The starting design is a 125-residue nanobody that sits against a largely helical surface of the HTH-type transcriptional regulator RcdA from Capillimicrobium parvum. All structures here are computed, and every binding outcome is a prediction drawn from the modelled interface, not a measurement.

Target sequence: MEQTAGPRRRRYDPARRERIAAAAIRVIARDGIDGLTHRAVAKEADVPLGSTSYHFGDMDELLRSAVELAEALNRDVLTEILERLEPERDLAAAMAGLVEELTVRQREQLMLDYELFLAARRRPNLREAARRWVDDGRALVRRFTADDITADTVSQVFEGLLVHAVVLGEPLEAARVEPLFRRALAG

Starting design: QVQLVESGGGLVQAGGSLRLACIASGRTSSIRSMAWFRQAPGKEREFVAAIRWSGGTTYYGESVKGRFTISRDNAKNTVYLQMNRLKPEDTAVYFCAAQENWYYYPGDEEQVAFWGQGTQVTVSS

The predicted pose of the binder on its target:
């Protein structure tokens, strides 16, 4: 990391573009979308103010890039977990284990994810990104199920459990929720 | 609850190579990215390289780009740093680091949750 040797550099820096998008995620989660400004993001990312405009054409692009980054990072993590579990276990056990991991050990990350997701609900220009977030989750489950309806059913059970855990502040144990996934997979 | 243990440091001639390894243990499912930092005597700690645990995106400091390669083996909870074309200015203690929050840039030292004890790399002229 070039703490003092490289601040406010003008050349293209792919790591800086991602750093700015990640900072935008955090600004949205903390202050809402209405708090998203070039100044707030530059401060959060510890970059020169002009750097946000250089890497992103306008605030709509920055906002869209932040939501897309959050979705991609979530998809990568969930995919890694499920792929590691699925070859050695059935999907019901894997999904239940994922619920426990997210609600017990990743609770703060889960809450941040829901803040980001809900921040898009009042903004029509983000509706497509929010739909992709939902669709990507179902597509991941679909890789391990027989048909679209089963994948949707499992996904809805999964999302419903997470929403309840977040709202009620209650972690969920895999053993308690695994029967729900078995029912959903059985059709 | 994550412990990081580095290995692979040592003495090497300029132009040579070393491969560092960092093995994570404990609650490793919480790891979102891992990184290497280094600190030469009398200098501030500096970012070297990082990798996202999931997806595998890599990041490099300017002074090592093109010479160092970071990689991961998630099955072994291990991150490697292949260091080629070593120079005397690469002499430092190399620290393994891990972050638990995926919405931070992996090279952000202030967001590191766990540090290893460090391994010495010395590059002689």
């Amino acid at each position: 990391m070039e703490q003092t040797a490289g601040p406010r550099r003008r050349r293209y820096d792919p790591a800086r573009r991602e750093r700015i998008a990640a900072a935008a995620i955090r600004v949205i989660a903390r202050d809402g979308i209405d708090g998203l400004t070039h100044r707030a993001v530059a401060k959060e990312a510890d970059v020169p103010l002009g750097s946000t405009s250089y890497h992103f054409g306008d605030m709509d692009e920055l906002l869209r890039s932040a939501v897309e980054l959050a979705e991609a990072l979530n998809r990568d993590v969930l995919t890694e977990i499920l792929e590691r579990l699925e070859p050695e276990r059935d999907l019901a056990a894997a999904m239940a284990g994922l619920v426990e991991e997210l609600t017990v050990r990743q609770r703060e990350q889960l809450m941040l994810d829901y803040e980001l997701f809900l921040a898009a609900r009042r903004r029509p220009n983000l509706r497509e990104a929010a739909r992709r977030w939902v669709d990507d989750g179902r597509a991941l489950v679909r890789r391990f199920t027989a048909d679209d309806i089963t994948a949707d059913t499992v996904s809805q059970v999964f999302e419903g459990l997470l929403v309840h855990a977040v709202v009620l502040g209650e972690p969920l144990e895999a053993a308690r929720v695994e029967p729900l996934f078995r029912r959903a997979l059985a059709g | 609850q994550v412990q990081l243990v580095e290995s692979g440091g040592g003495l090497v001639q300029a132009g040579g190579s070393l491969r560092l390894a960092c093995i994570a243990s404990g609650r490793t499912s919480s790891i979102r990215s891992m990184a290497w930092f280094r600190q030469a005597p009398g200098k501030e700690r500096e970012f070297v390289a990082a990798i996202r645990w999931s997806g595998g995106t890599t990041y490099y400091g300017e002074s090592v780009k093109g010479r160092f390669t970071i990689s991961r083996d998630n099955a072994k909870n291990t991150v490697y740093l292949q260091m080629n074309r070593l120079k005397p200015e690469d002499t430092a203690v190399y620290f393994c680091a891990a972050q638990e929050n995926w919405y931070y840039y992996p090279g952000d030292e202030e967001q590191v949750a766990f540090w290893g004890q460090g391994t010495q790399v010395t590059v002689s002229s």

Numbering runs sequentially along each chain and follows no antibody scheme. In the binder's CDR3, Tyr103 nestles among target Ile25, Ala70, Leu73 and Leu112 and hydrogen-bonds to target Asn74 and Asp113. Beside it, Trp102 covers a patch around target Val77 and Gln109, Tyr104 leans on target Arg26, and Tyr105 reaches target Ala15 and Arg19. In CDR2, Arg52 forms a salt bridge with target Glu18, to which Tyr59 also hydrogen-bonds. CDR1 rests Arg27 against target Arg105 and Arg32 against target Val77.

Each step is compared with the reference, the best design up to that point.

## Step 1: Ser54Ala + Glu110Arg

With Ser54Ala + Glu110Arg, predicted binding improves over the starting design. Ala54 keeps serine's contacts with target Asp76 and Val77 and adds Glu80. Glu110 had no stable partner, whereas Arg110 hydrogen-bonds to the backbone of target Glu44 and lies against Asp46. A positive charge plausibly suits this acidic patch, despite target Arg19 and Arg26 nearby. Neither replacement can be credited alone, and both are carried forward.

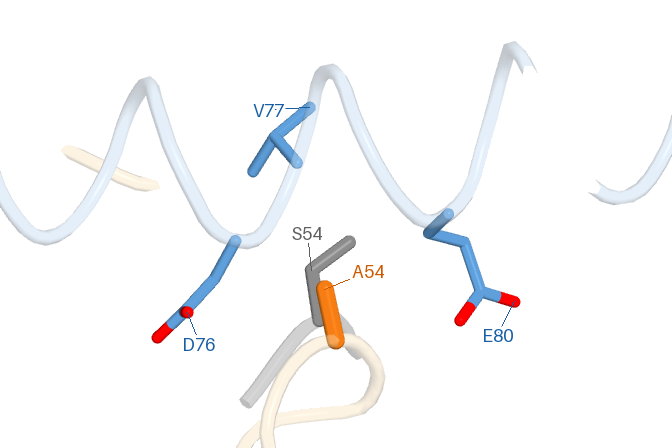
Ser54Ala beside target Asp76, Val77 and Glu80, with the old side chain gray, the new one orange and target residues blue. The close-ups each come from a single predicted structure, whose polar contacts are dashed; the text follows the consensus of the predictions, so the two can differ.

## Step 2: Tyr59Arg

Relative to the reference, Tyr59Arg makes the modelled interaction far weaker. Tyrosine both lies against target Glu18 and hydrogen-bonds to it. Arginine could in principle pair with that glutamate, but the variant cannot be placed reliably, suggesting that opposite charge is no substitute for the phenol ring.

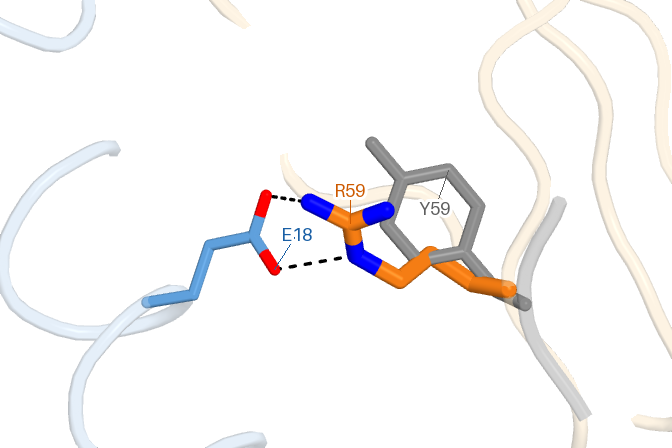
Tyr59Arg next to target Glu18.

## Step 3: Ala54Val + Tyr103His

The Ala54Val + Tyr103His variant's computed affinity is far lower than the reference's. No dependable binding position emerges. The smaller, more polar histidine may fill Tyr103's hydrophobic pocket poorly, though valine could share the blame.

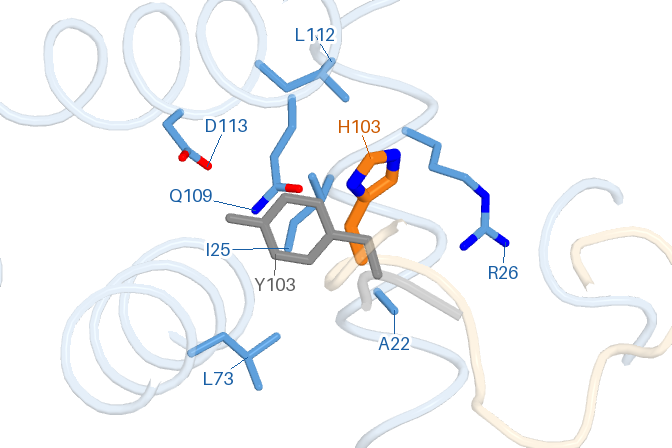
Tyr103His among target Ile25, Leu73, Leu112 and Asp113.

## Step 4: Arg32Tyr

When Arg32Tyr goes into the binder, predicted affinity rises sharply. In the reference, Arg32 sits near target Arg84, another positive charge. Tyr32 instead lies against target Val77 and Gln106 and hydrogen-bonds to the latter. The gain probably combines relief of repulsion with a better fit, and this variant becomes the reference.

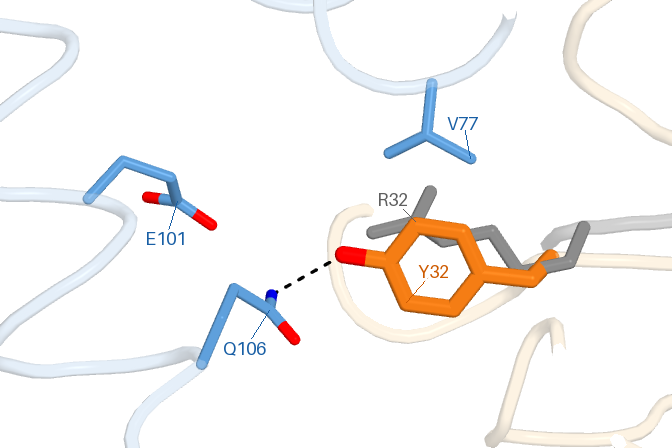
Arg32Tyr with target Val77, Glu101 and Gln106.

## Step 5: Tyr32His

After Tyr32His, the binder is expected to lose affinity. Histidine preserves the hydrogen bond to target Gln106 but gives up the packing against that residue and Val77. This suggests that tyrosine's ring contributes beyond its hydrogen bond, and Tyr32 stays.

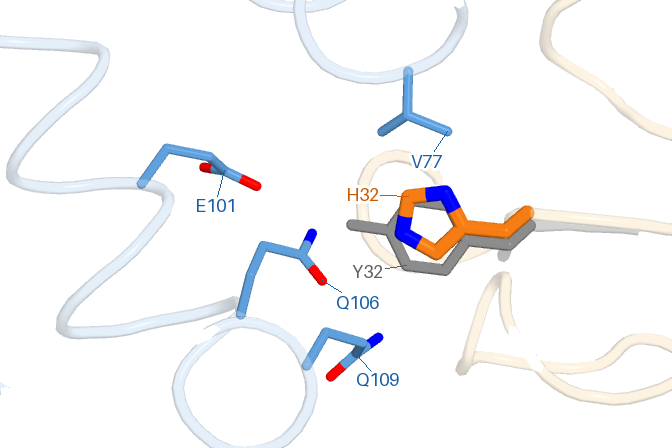
Tyr32His near target Val77, Gln106 and Gln109.

## Step 6: Tyr59Lys + Arg110Ile

With Tyr59Lys + Arg110Ile, predicted binding deteriorates severely. The pair removes the tyrosine that holds target Glu18 and the arginine that reaches target Glu44 and Asp46. The complex is too uncertain to show new contacts, although step 2 makes position 59 a likely contributor.

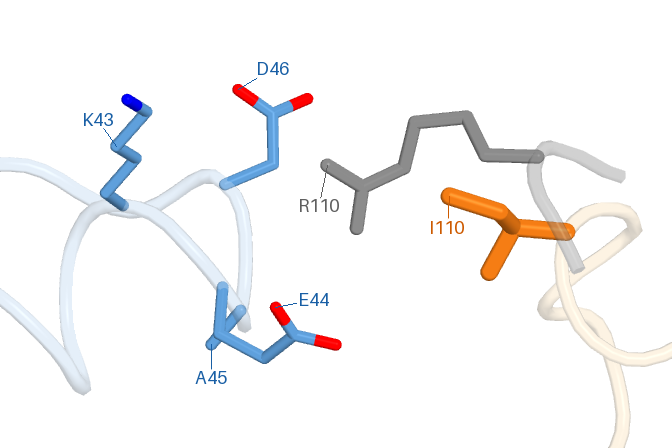
Arg110Ile beside target Lys43, Glu44, Ala45 and Asp46.

## Step 7: Trp102Thr + Gln111Ile

Trp102Thr + Gln111Ile makes the computed interaction much weaker than the reference's. Trp102 spans target Val77, Gln106 and Gln109, while threonine reaches only Gln109. Binder Tyr103 also loses its hydrogen bond to target Asn74. Gln111 merely grazed target Arg26 and Glu44, and isoleucine finds no lasting partner, so the missing indole is the likelier cause, though it is not isolated.

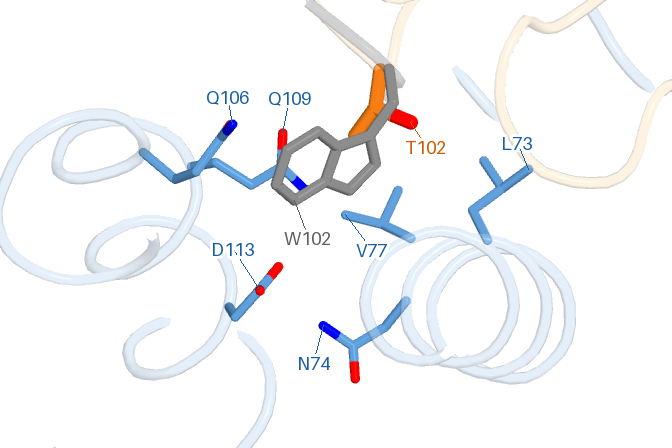
Trp102Thr facing target Val77, Gln106 and Gln109.

## Step 8: Ala54Ser + Tyr105Ala

The predicted affinity of Ala54Ser + Tyr105Ala is far below the reference's. Alanine is probably too short to replace Tyr105 against target Glu18 and Arg19, and serine undoes part of step 1. Without a trustworthy structure, neither explanation can be confirmed.

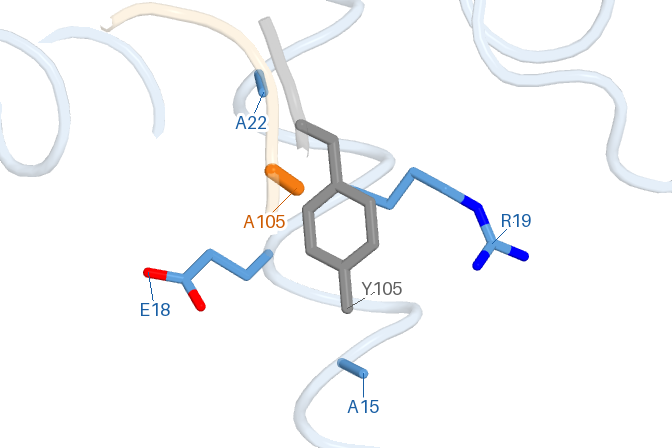
Tyr105Ala alongside target Ala15, Glu18, Arg19 and Ala22.

## Step 9: Tyr59Ile

When Tyr59Ile is introduced, modelled affinity falls steeply. The variant's placement is uncertain, but isoleucine's side chain cannot supply tyrosine's hydrogen bond to target Glu18. Together with step 2, this suggests that neither hydrophobic bulk nor positive charge is enough here.

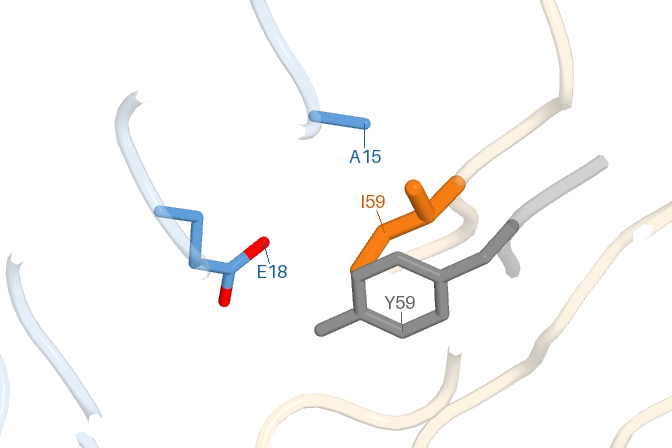
Tyr59Ile near target Ala15 and Glu18.

## Step 10: Tyr105Pro + Arg110Leu

After Tyr105Pro + Arg110Leu, the binder shows a large predicted loss in affinity. Proline removes the ring lying on target Glu18 and Arg19 and constrains the loop, while leucine cannot reproduce arginine's hydrogen bond to target Glu44. Either could matter, and the model offers no clear arrangement to inspect.

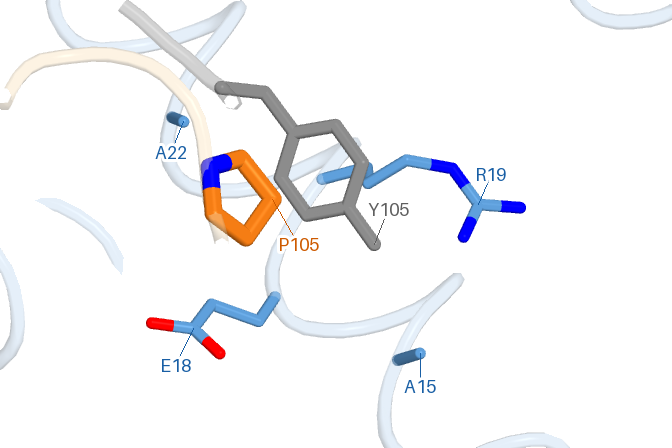
Tyr105Pro with target Ala15, Glu18, Arg19 and Ala22.

## Step 11: Tyr103Ile + Arg110Met

Relative to the reference, Tyr103Ile + Arg110Met greatly weakens the predicted interaction. Both new side chains are nonpolar, so they presumably forfeit the hydrogen bonds from Tyr103 to target Asn74 and Asp113 and from Arg110 to target Glu44. Their own contacts remain unresolved.

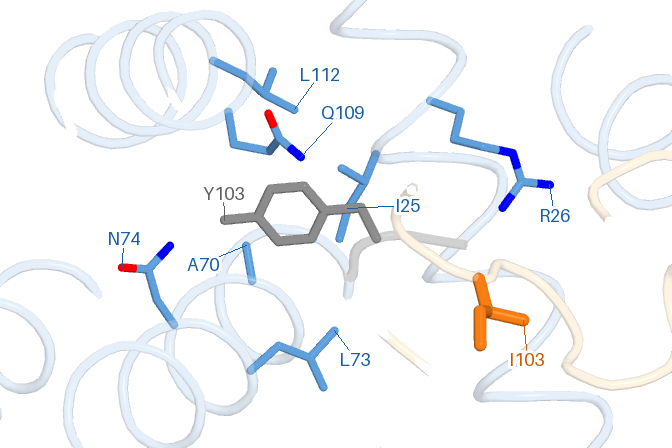
Tyr103Ile, laid onto the earlier design's pose, among target Ile25, Ala70, Leu73, Asn74 and Leu112.

## Step 12: Arg52Ala + Tyr103Leu

The Arg52Ala + Tyr103Leu variant has much lower computed affinity than the reference. It does not settle convincingly on the target. Alanine cannot form Arg52's salt bridge with target Glu18, and leucine lacks Tyr103's reach and hydroxyl, so separate anchors are probably disturbed at once.

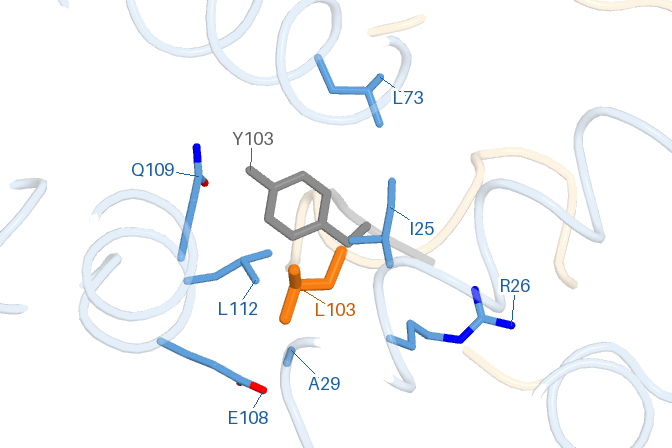
Tyr103Leu amid target Ile25, Leu73, Gln109 and Leu112.

## Step 13: Tyr32Val + Tyr103Arg

When the binder takes Tyr32Val + Tyr103Arg, expected affinity drops heavily. Valine lacks the hydroxyl that bonds to target Gln106, and arginine would bring a charge into Tyr103's mostly hydrophobic pocket. These are inferences from chemistry, since the modelled complex is unreliable.

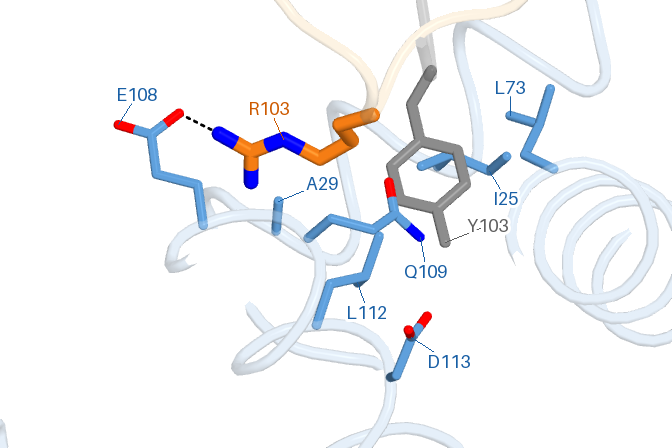
Tyr103Arg with target Ile25, Leu73, Leu112 and Asp113.

## Step 14: Tyr104Leu

After Tyr104Leu, a large loss in affinity is predicted. Leucine still rests on target Arg26, and binder Asp108 even gains a salt bridge to it. However, binder Tyr103 loses its backbone hydrogen bond to target Arg26 and its bond to target Asn74, while Trp102 parts from target Gln106. The cost seems to come through neighbouring loop residues.

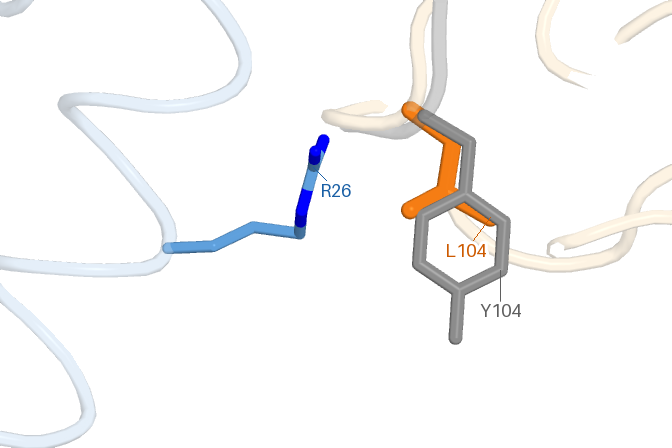
Tyr104Leu against target Arg26.

## Step 15: Ala54Val + Asp108Gln

With Ala54Val + Asp108Gln, modelled binding deteriorates. Valine touches the same target residues as alanine. Asp108 only brushed target Arg26, whereas glutamine hydrogen-bonds to target Arg26, Asp46 and the backbone of Glu44 and Ala45. Meanwhile, the binder's framework Asn74 loses its hydrogen bond to target Glu80. Valine may crowd that region, but the contacts do not clearly explain the result.

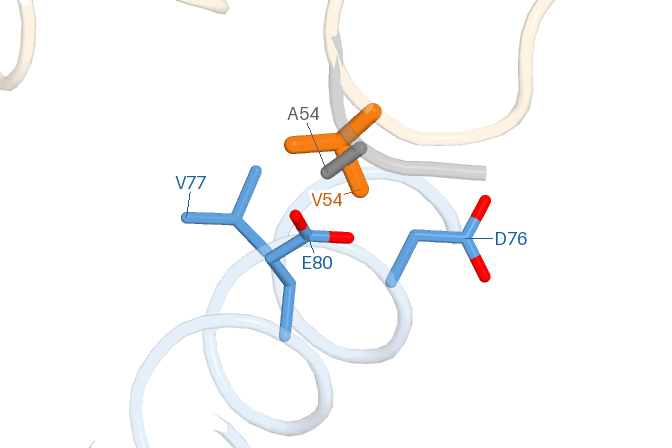
Ala54Val beside target Asp76, Val77 and Glu80.

## Step 16: Trp102His + Tyr103Trp

Trp102His + Tyr103Trp makes the predicted interaction far weaker than the reference's. No credible placement results, although both positions remain aromatic. Histidine may cover too little of the surface around target Val77, and tryptophan may be too bulky for Tyr103's pocket.

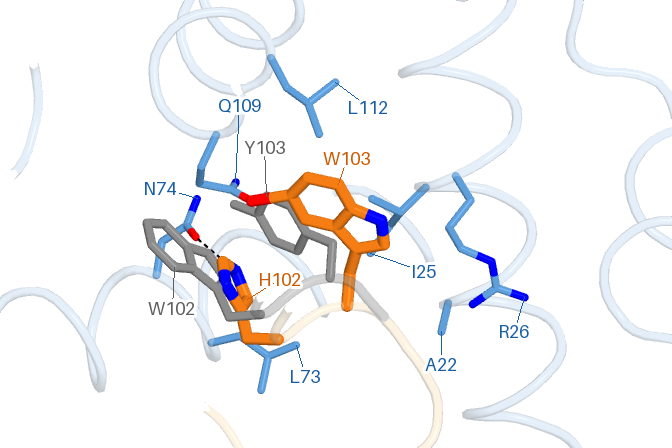
Trp102His + Tyr103Trp among target Ile25, Leu73, Asn74, Gln109 and Leu112.

## Step 17: Tyr104Asp + Gln111Arg

The computed affinity of Tyr104Asp + Gln111Arg is higher than the reference's. Asp104 turns tyrosine's packing against target Arg26 into a salt bridge. Arg111 lies against that same arginine, which glutamine hardly reached, despite their shared charge. Binder Tyr103 again loses its backbone bond to target Arg26 but, unlike in step 14, keeps its bond to target Asn74. The salt bridge is a plausible benefit, though neither replacement is tested alone. Both are kept.

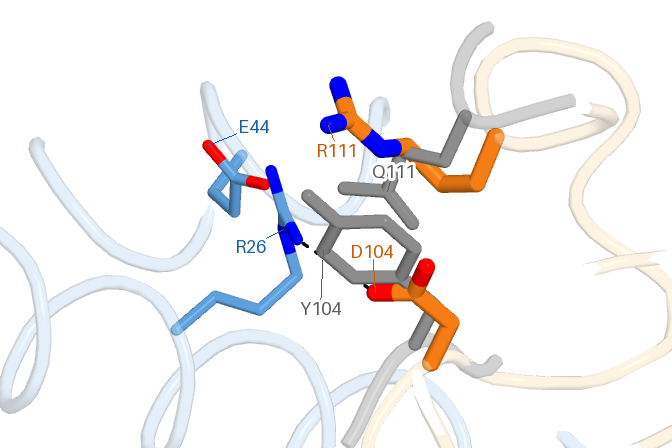
Tyr104Asp + Gln111Arg with target Arg26 and Glu44.

## The resulting design

The best design overall carries Arg32Tyr + Ser54Ala + Tyr104Asp + Glu110Arg + Gln111Arg. It is predicted to bind far better than the start, with a confidently modelled interface.

Final sequence: QVQLVESGGGLVQAGGSLRLACIASGRTSSIYSMAWFRQAPGKEREFVAAIRWAGGTTYYGESVKGRFTISRDNAKNTVYLQMNRLKPEDTAVYFCAAQENWYDYPGDERRVAFWGQGTQVTVSS

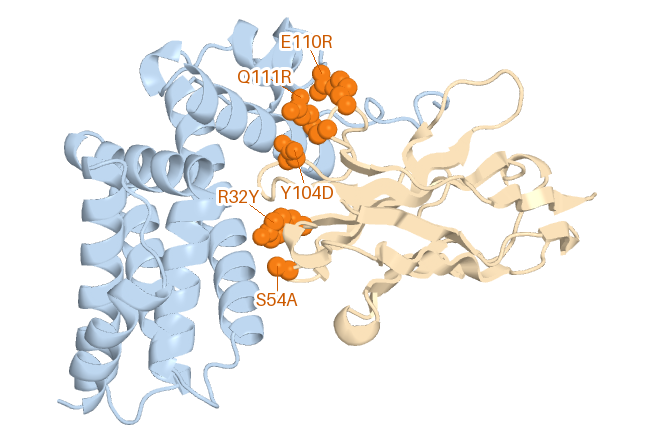
The whole final complex, with the target pale blue, the binder pale orange and side chains that differ from the start as orange spheres.

## What this target wants

The predictions favor an aromatic CDR3 core: Tyr103 in the hydrophobic pocket, bonded to target Asn74 and Asp113, flanked by Trp102 and Tyr105. Every variant altering these residues fares far worse, although each also carries another replacement.

Single replacements give firmer support for Tyr59 at target Glu18, alongside the Arg52 salt bridge, and for Tyr32 against target Val77 and Gln106. Paired replacements favor a small alanine at binder position 54, arginine at 110 near target Glu44, and aspartate at 104 facing target Arg26, accompanied by binder Arg111.

The predictions argue against arginine or histidine at binder position 32, basic or aliphatic residues at 59, leucine at 104 and, less certainly, valine at 54. They also discourage trading established contacts for peripheral ones, since new polar contacts at binder position 108 accompany weaker predicted binding when bonds elsewhere are lost.